A phenylalanine offers its aromatic ring among the leucines and valines of this site, which spans strands and loops of an FHA domain-containing protein from an unclassified Variovorax. The binder is a three-helix miniprotein of 83 residues. All structures and outcomes here are predicted by a model, and none is measured.

Target sequence: MKRSLLRLDEGLSRLIVFSGAHALLGRDGVCDVVVSDTSVSRQHACIEMPDDAPAAIRDLHSLNGVFVNERLVDERQALQHLDVLKIGKTRFRFFEVESYRDSDLMISSS

Starting binder: MSKKEEDVLEALREIVKDSNELLEELVIEALEEGIDVDEEFFEKLRKVQEKILEKVLKALEKKFGLSKEERKRVMKEIKKELQ

Computed backbone of the complex, before any changes:
């Protein structure tokens, strides 16, 4: 599975492609996705991206919460392709697609 | 800020909004077709977007008759918004 976020704020859009099993989102510069919005906690949320299971977003006890498709997350929420995430005032489109090689998928699915 | 400056800024904001939506549609469609969309690919599209915005600003400057000083203020404001 290949997973990415497209930032949807009023500025210029930015694509972030994930390569690890986890991504930390927050205002702190150590985060994998840094959001310079004062309504975002320093370490606001974590996206979990296991190879063989659905991705999920976890609220790390943020001040203002985590939203998926405009609904408040209660600790953890599974993510689907095209979900809209929101932390503070910043929104993202979530993408999840299979990482295909020419022979691999067709053999497996058929 | 003058009415000319506000009108130019509003036009630029609309083009930014519309072009951001177009970039999102392109990513969705590319992924649907099995095209690998990485950060380098997206940045090439974003650089084209930036060049379009620069040309649009120049066209709007001529249309509205912006002075050199008015153009500097408009450019400063839009750059701040694109951060």
């Amino acid at each position: 599975m290949k997973r990415s976020l497209l930032r949807l704020d009023e500025g210029l859009s930015r694509l972030i492609v994930f390569s690890g099993a986890h991504a930390l989102l927050g205002r702190d510069g150590v985060c994998d996705v840094v959001v310079s919005d004062t309504s975002v906690s320093r370490q606001h949320a974590c996206i979990e991206m296991p190879d063989d299971a659905p991705a999920a977003i976890r609220d790390l006890h943020s001040l203002n919460g985590v939203f998926v498709n405009e609904r408040l997350v209660d600790e953890r929420q599974a993510l689907q392709h095209l979900d809209v995430l929101k932390i503070g005032k910043t929104r993202f489109r979530f993408f999840e697609v299979e990482s295909y090689r020419d022979s691999d998928l067709m053999i497996s699915s058929s | 800020m003058s009415k000319k400056e506000e009108d130019v800024l509003e036009a630029l904001r609309e083009i930014v909004k519309d072009s951001n939506e177009l970039l999102e549609e392109l990513v969705i469609e590319a992924l649907e077709e099995g095209i690998d969309v990485d950060e380098e690919f997206f940045e090439k599209l974003r650089k084209v977007q930036e060049k379009i915005l620069e040309k649009v600003l120049k066209a709007l400057e001529k249309k509205f008759g912006l002075s050199k000083e008015e153009r500097k203020r408009v450019m400063k404001e839009i750059k701040k918004e694109l951060q």

The binder's first helix lies against that phenylalanine, target F95, while its second and third helices meet the loop around target L12. Each mutant is made from the running best and compared with it.

What does V27K do in the binder's first helix? Predicted affinity falls sharply. The valine rests against target F95, and with lysine the model cannot place the binder reliably. A charge is probably costly beside this nonpolar ring.

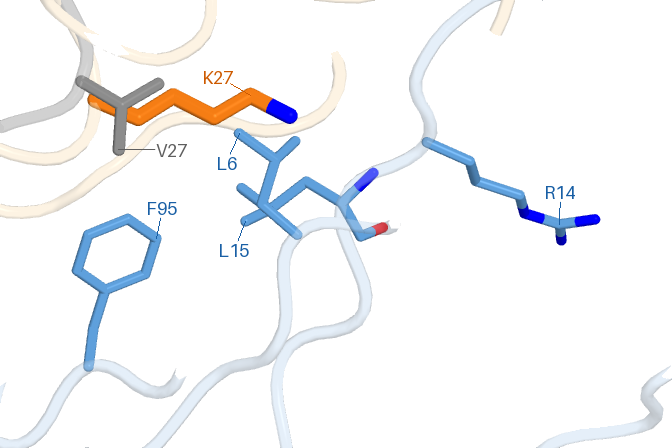
Binder change V27K, laid onto the earlier pose near target L6, L15 and F95, with the old side chain gray, the new one orange and target residues blue. Only one of the repeated predictions is pictured each time, with dashes for its possible hydrogen bonds; a bond that most other predictions lack is treated as absent in the text.

How does N20R fare in the same helix? It is computed to be strongly unfavorable. Asparagine hydrogen-bonds to target S13 and the backbone of G11, whereas the arginine mutant has no dependable binding mode. The longer side chain may overshoot those partners.

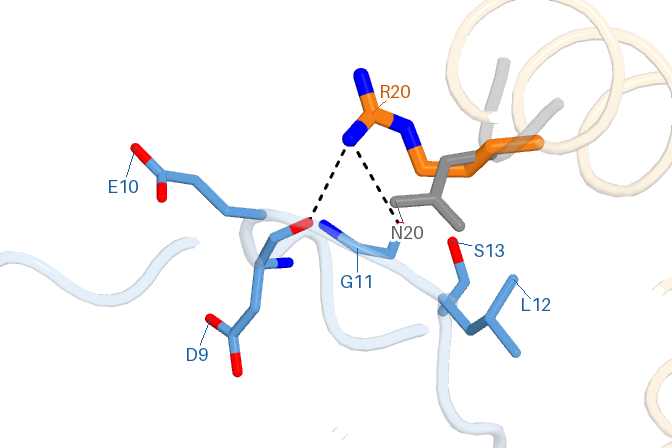
Binder change N20R beside target G11, L12 and S13.

What about Q49K, in the second helix? Predicted affinity falls a long way. Glutamine lies against target L12, and lysine leaves the binder's placement uncertain, perhaps because its charge sits poorly by the leucine.

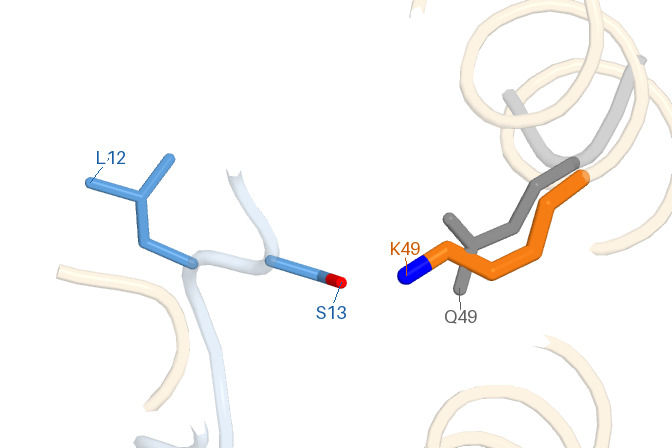
Binder change Q49K near target L12 and S13.

What happens when N20G and E24L come together in the first helix? The pair is computed to be very unfavorable, and no trustworthy complex emerges. Glycine lacks the amide that bonds to the target loop. Leucine might cover target L6 as glutamate does, but cannot keep its salt bridge to target R93. Either loss could be responsible.

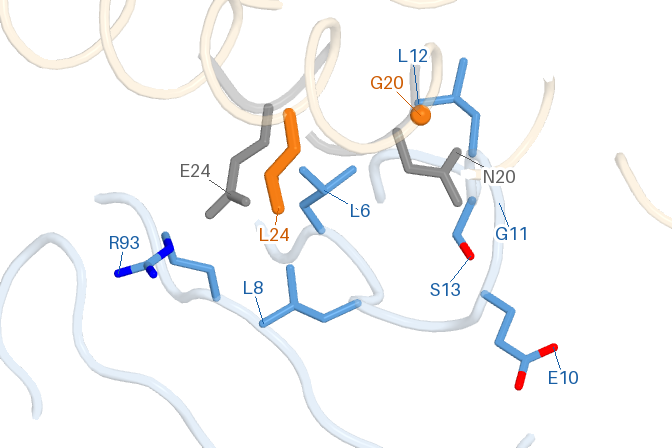
Binder changes N20G and E24L near target L6, G11, S13 and R93.

How does R46K affect the second helix? Predicted affinity falls. Lysine keeps arginine's contact with target L12 and adds a hydrogen bond to the backbone of S13, so the contacts do not explain the decline.

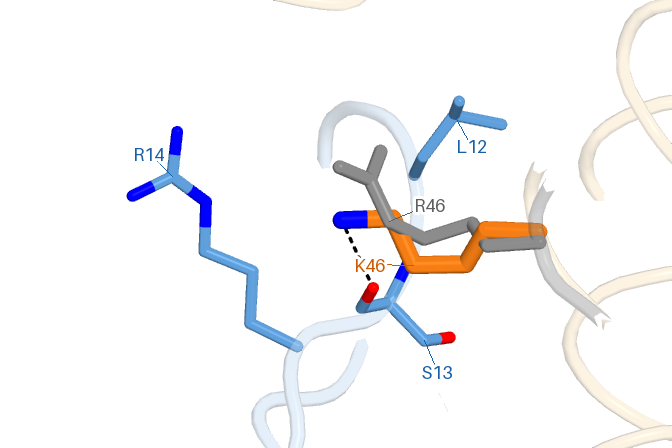
Binder change R46K beside target L12, S13 and R14.

What comes of pairing E24R in the first helix with E81L in the third? Predicted affinity falls steeply, and the binder's position becomes uncertain. Arginine would put a positive charge by target R93, where glutamate attracts it. That seems the likelier cause, since binder E81 only grazes target G11, but the changes are not separated.

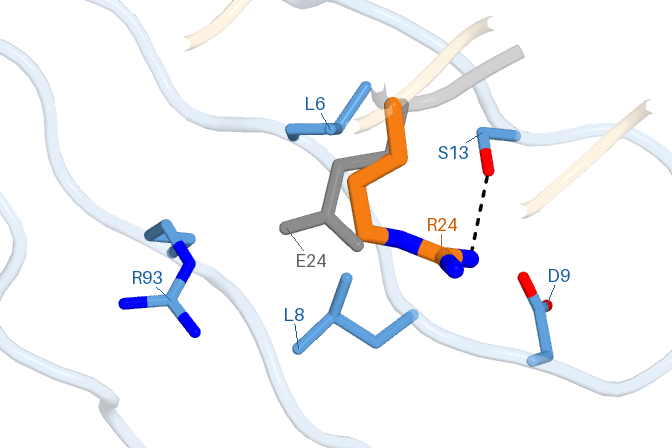
Binder change E24R near target L6, S13 and R93.

And I28H in the first helix with L82R in the third? Together they are computed to be highly unfavorable. Histidine keeps isoleucine's contact with target L82 but loses F95. Arginine still touches target G11 and L12, now joined by binder V16. Both changes put polar groups on nonpolar contacts, and either may be costly.

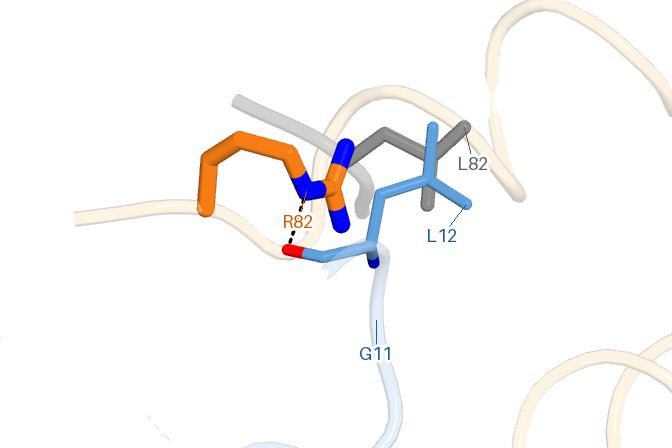
Binder change L82R by target G11 and L12, with the old binder laid onto the new pose.

What do L53N in the second helix and L82P in the third do? Predicted affinity falls. Binder L53 brushes target L12, and binder L82 covers G11 and L12, but neither replacement holds a steady contact. Binder E50 also leaves L12. Reduced cover of this loop plausibly accounts for the result.

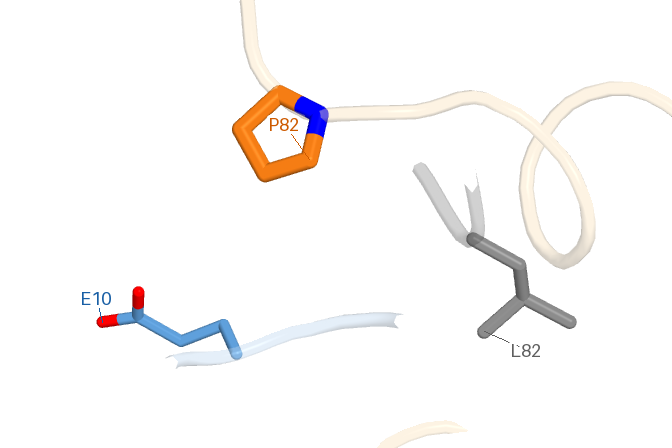
Binder change L82P near target E10, with the old binder laid onto the new pose.

How does R46Q fare in the second helix? Predicted affinity rises, and this mutant becomes the running best. Glutamine stays against target L12 and gains a hydrogen bond to the backbone of S13. Lysine makes that bond too, so the bond alone is no explanation. A shorter, uncharged donor may suit this spot, which is near target R14.

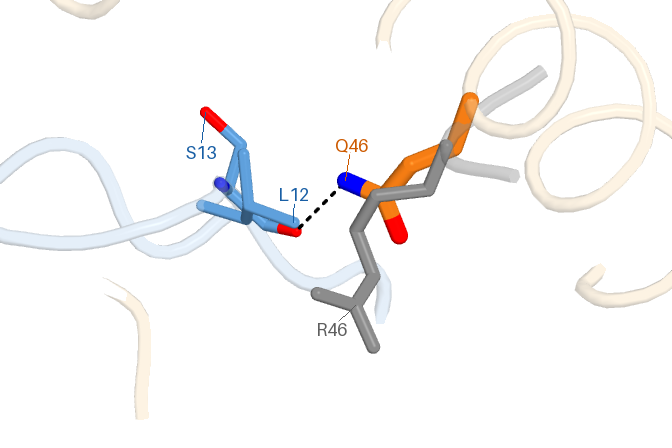
Binder change R46Q beside target L12 and S13.

What does V27L do in the first helix? It is computed to be unfavorable. Leucine keeps target F95 and reaches L6 as well, but binder E24 loses a contact it has with target L8 in the running best. The extra bulk may disturb a close fit.

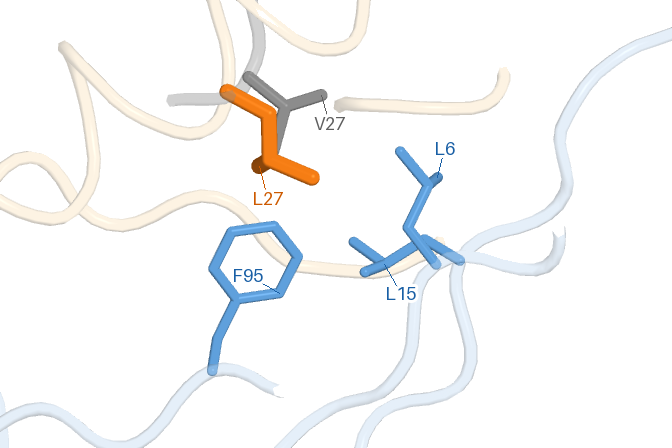
Binder change V27L among target L6, L15 and F95.

What about F42M, in the second helix? Predicted affinity falls sharply. The ring lies across target L6, S13, R14 and L15, and with methionine the model finds no convincing complex. A flexible chain probably cannot replace that broad, rigid surface.

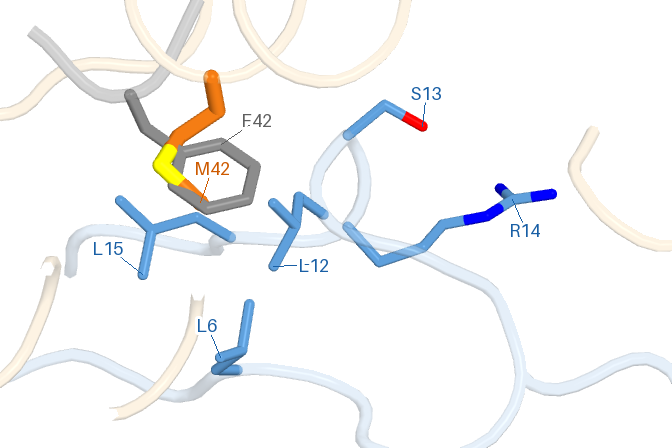
Binder change F42M among target L6, S13, R14 and L15.

What follows from L31F in the first helix with E39Q in the second? The pair is computed to be favorable, and both changes join Q46 in the running best. Phenylalanine keeps leucine's contacts with target F95 and V97 and adds H81. Glutamine trades glutamate's packing and backbone hydrogen bond at target V17 for a bond to the backbone of L15, while binder E50 leaves target L12. Wider aromatic cover or the new bond could help, but neither change is tested alone.

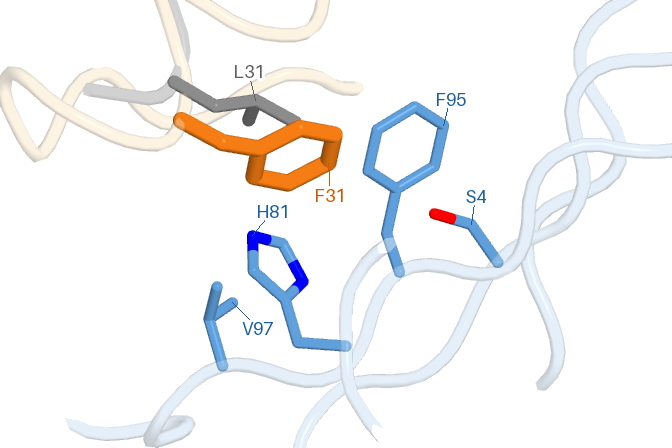
Binder change L31F near target H81, F95 and V97.

How do E54R in the second helix and E69K in the third fare? Predicted affinity is essentially unchanged, so the running best stays. Neither position holds a steady target contact before or after, which likely explains why the charge reversals matter little. Binder E50 regains target L12 without evident benefit.

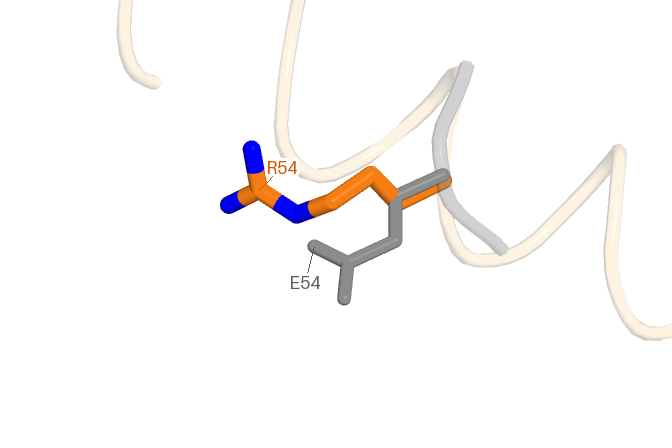
Binder change E54R, with no target residue close enough to draw.

What do E24K and E33I do in the first helix? They are computed to be strongly unfavorable. Position 33 stays clear of the target. Lysine loses the salt bridge to target R93 and bonds instead to the backbones of L8 and D9. The binder shifts, parting its N20 from target S13 and its I28 from target L82. The charge reversal is the likelier cause, and the new contacts do not appear to compensate.

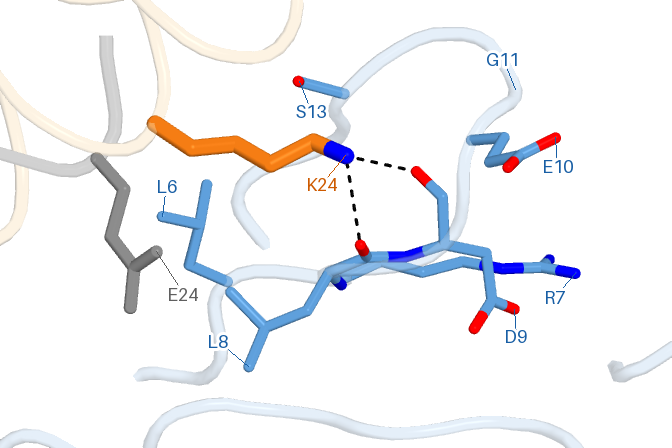
Binder change E24K near target L6, L8, D9 and S13.

What about I28N in the first helix with Q46S in the second? Predicted affinity falls far. Asparagine still touches target L82 and F95, but brings a polar amide to them. Serine loses the bond to the backbone of target S13, probably for lack of reach. Either could outweigh the packing gained at target K2 and L12.

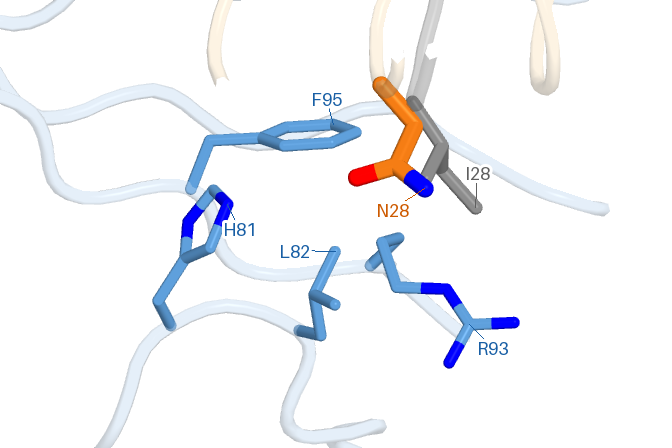
Binder change I28N near target L82, R93 and F95.

What comes of N20W in the first helix with Q49L in the second? The combination is computed to be very unfavorable. Tryptophan bonds to the backbone of target G11 and leans on it, but loses asparagine's bonds to S13, including one to its backbone in the running best. Leucine gives up glutamine's now faint touch on target L12, and binder L82 loses L12 too. The bulky ring may fit the loop poorly, though its effect is not isolated.

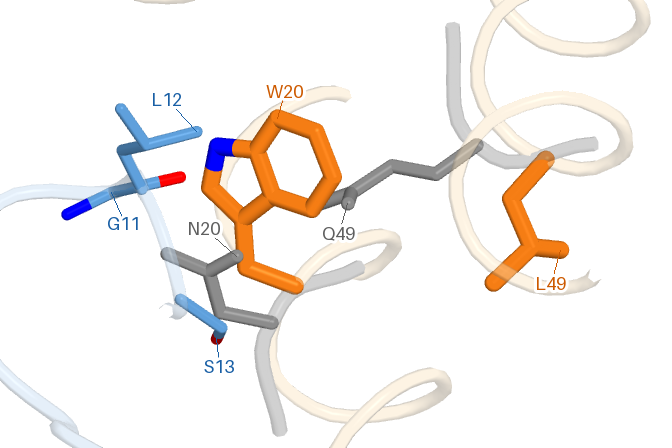
Binder changes N20W and Q49L near target G11, L12 and S13.

How does N20Q fare in the first helix? Predicted affinity falls. Glutamine keeps the bond to the backbone of target G11 but loses those to S13, while binder L82 gains a backbone bond with target L12. One extra methylene seems to carry the amide out of register.

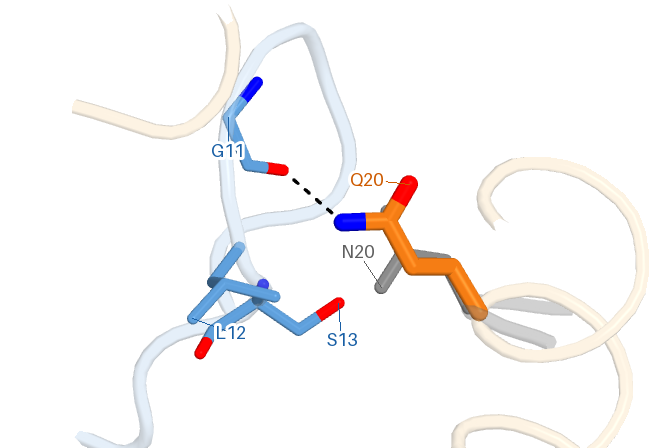
Binder change N20Q beside target G11, L12 and S13.

The best design overall carries L31F, E39Q and R46Q. Its predicted affinity is higher than the starting binder's, and its interface is modelled with confidence.

Final binder: MSKKEEDVLEALREIVKDSNELLEELVIEAFEEGIDVDQEFFEKLQKVQEKILEKVLKALEKKFGLSKEERKRVMKEIKKELQ

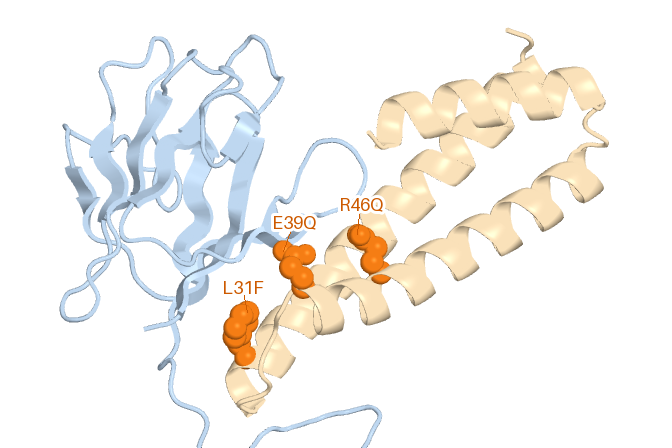
The final complex, with the target pale blue, the binder pale orange and the side chains that differ from the start as orange spheres.

The predictions favor nonpolar cover for target F95 and its neighbors: a compact valine at binder position 27, isoleucine at 28 and phenylalanine at 31, the last supported only together with Q39. They also favor an aromatic ring at 42, across target L6 and L15, and leucine at binder 82, against target G11 and L12.

The favored polar contacts are precise. Asparagine at binder 20 bridges target G11 and S13, glutamines at 46 and 39 reach the backbones of target S13 and L15, and glutamate at 24 pairs with target R93. Binder D36 and V37 also hold target K2, though neither is varied.

The predictions argue against positive charge at binder 24, 27, 46 and 49, polar replacements for the nonpolar contacts, extra bulk at 27 and any resizing at 20. Added contacts alone do not raise predicted affinity, which seems to depend more on the length and charge of each side chain.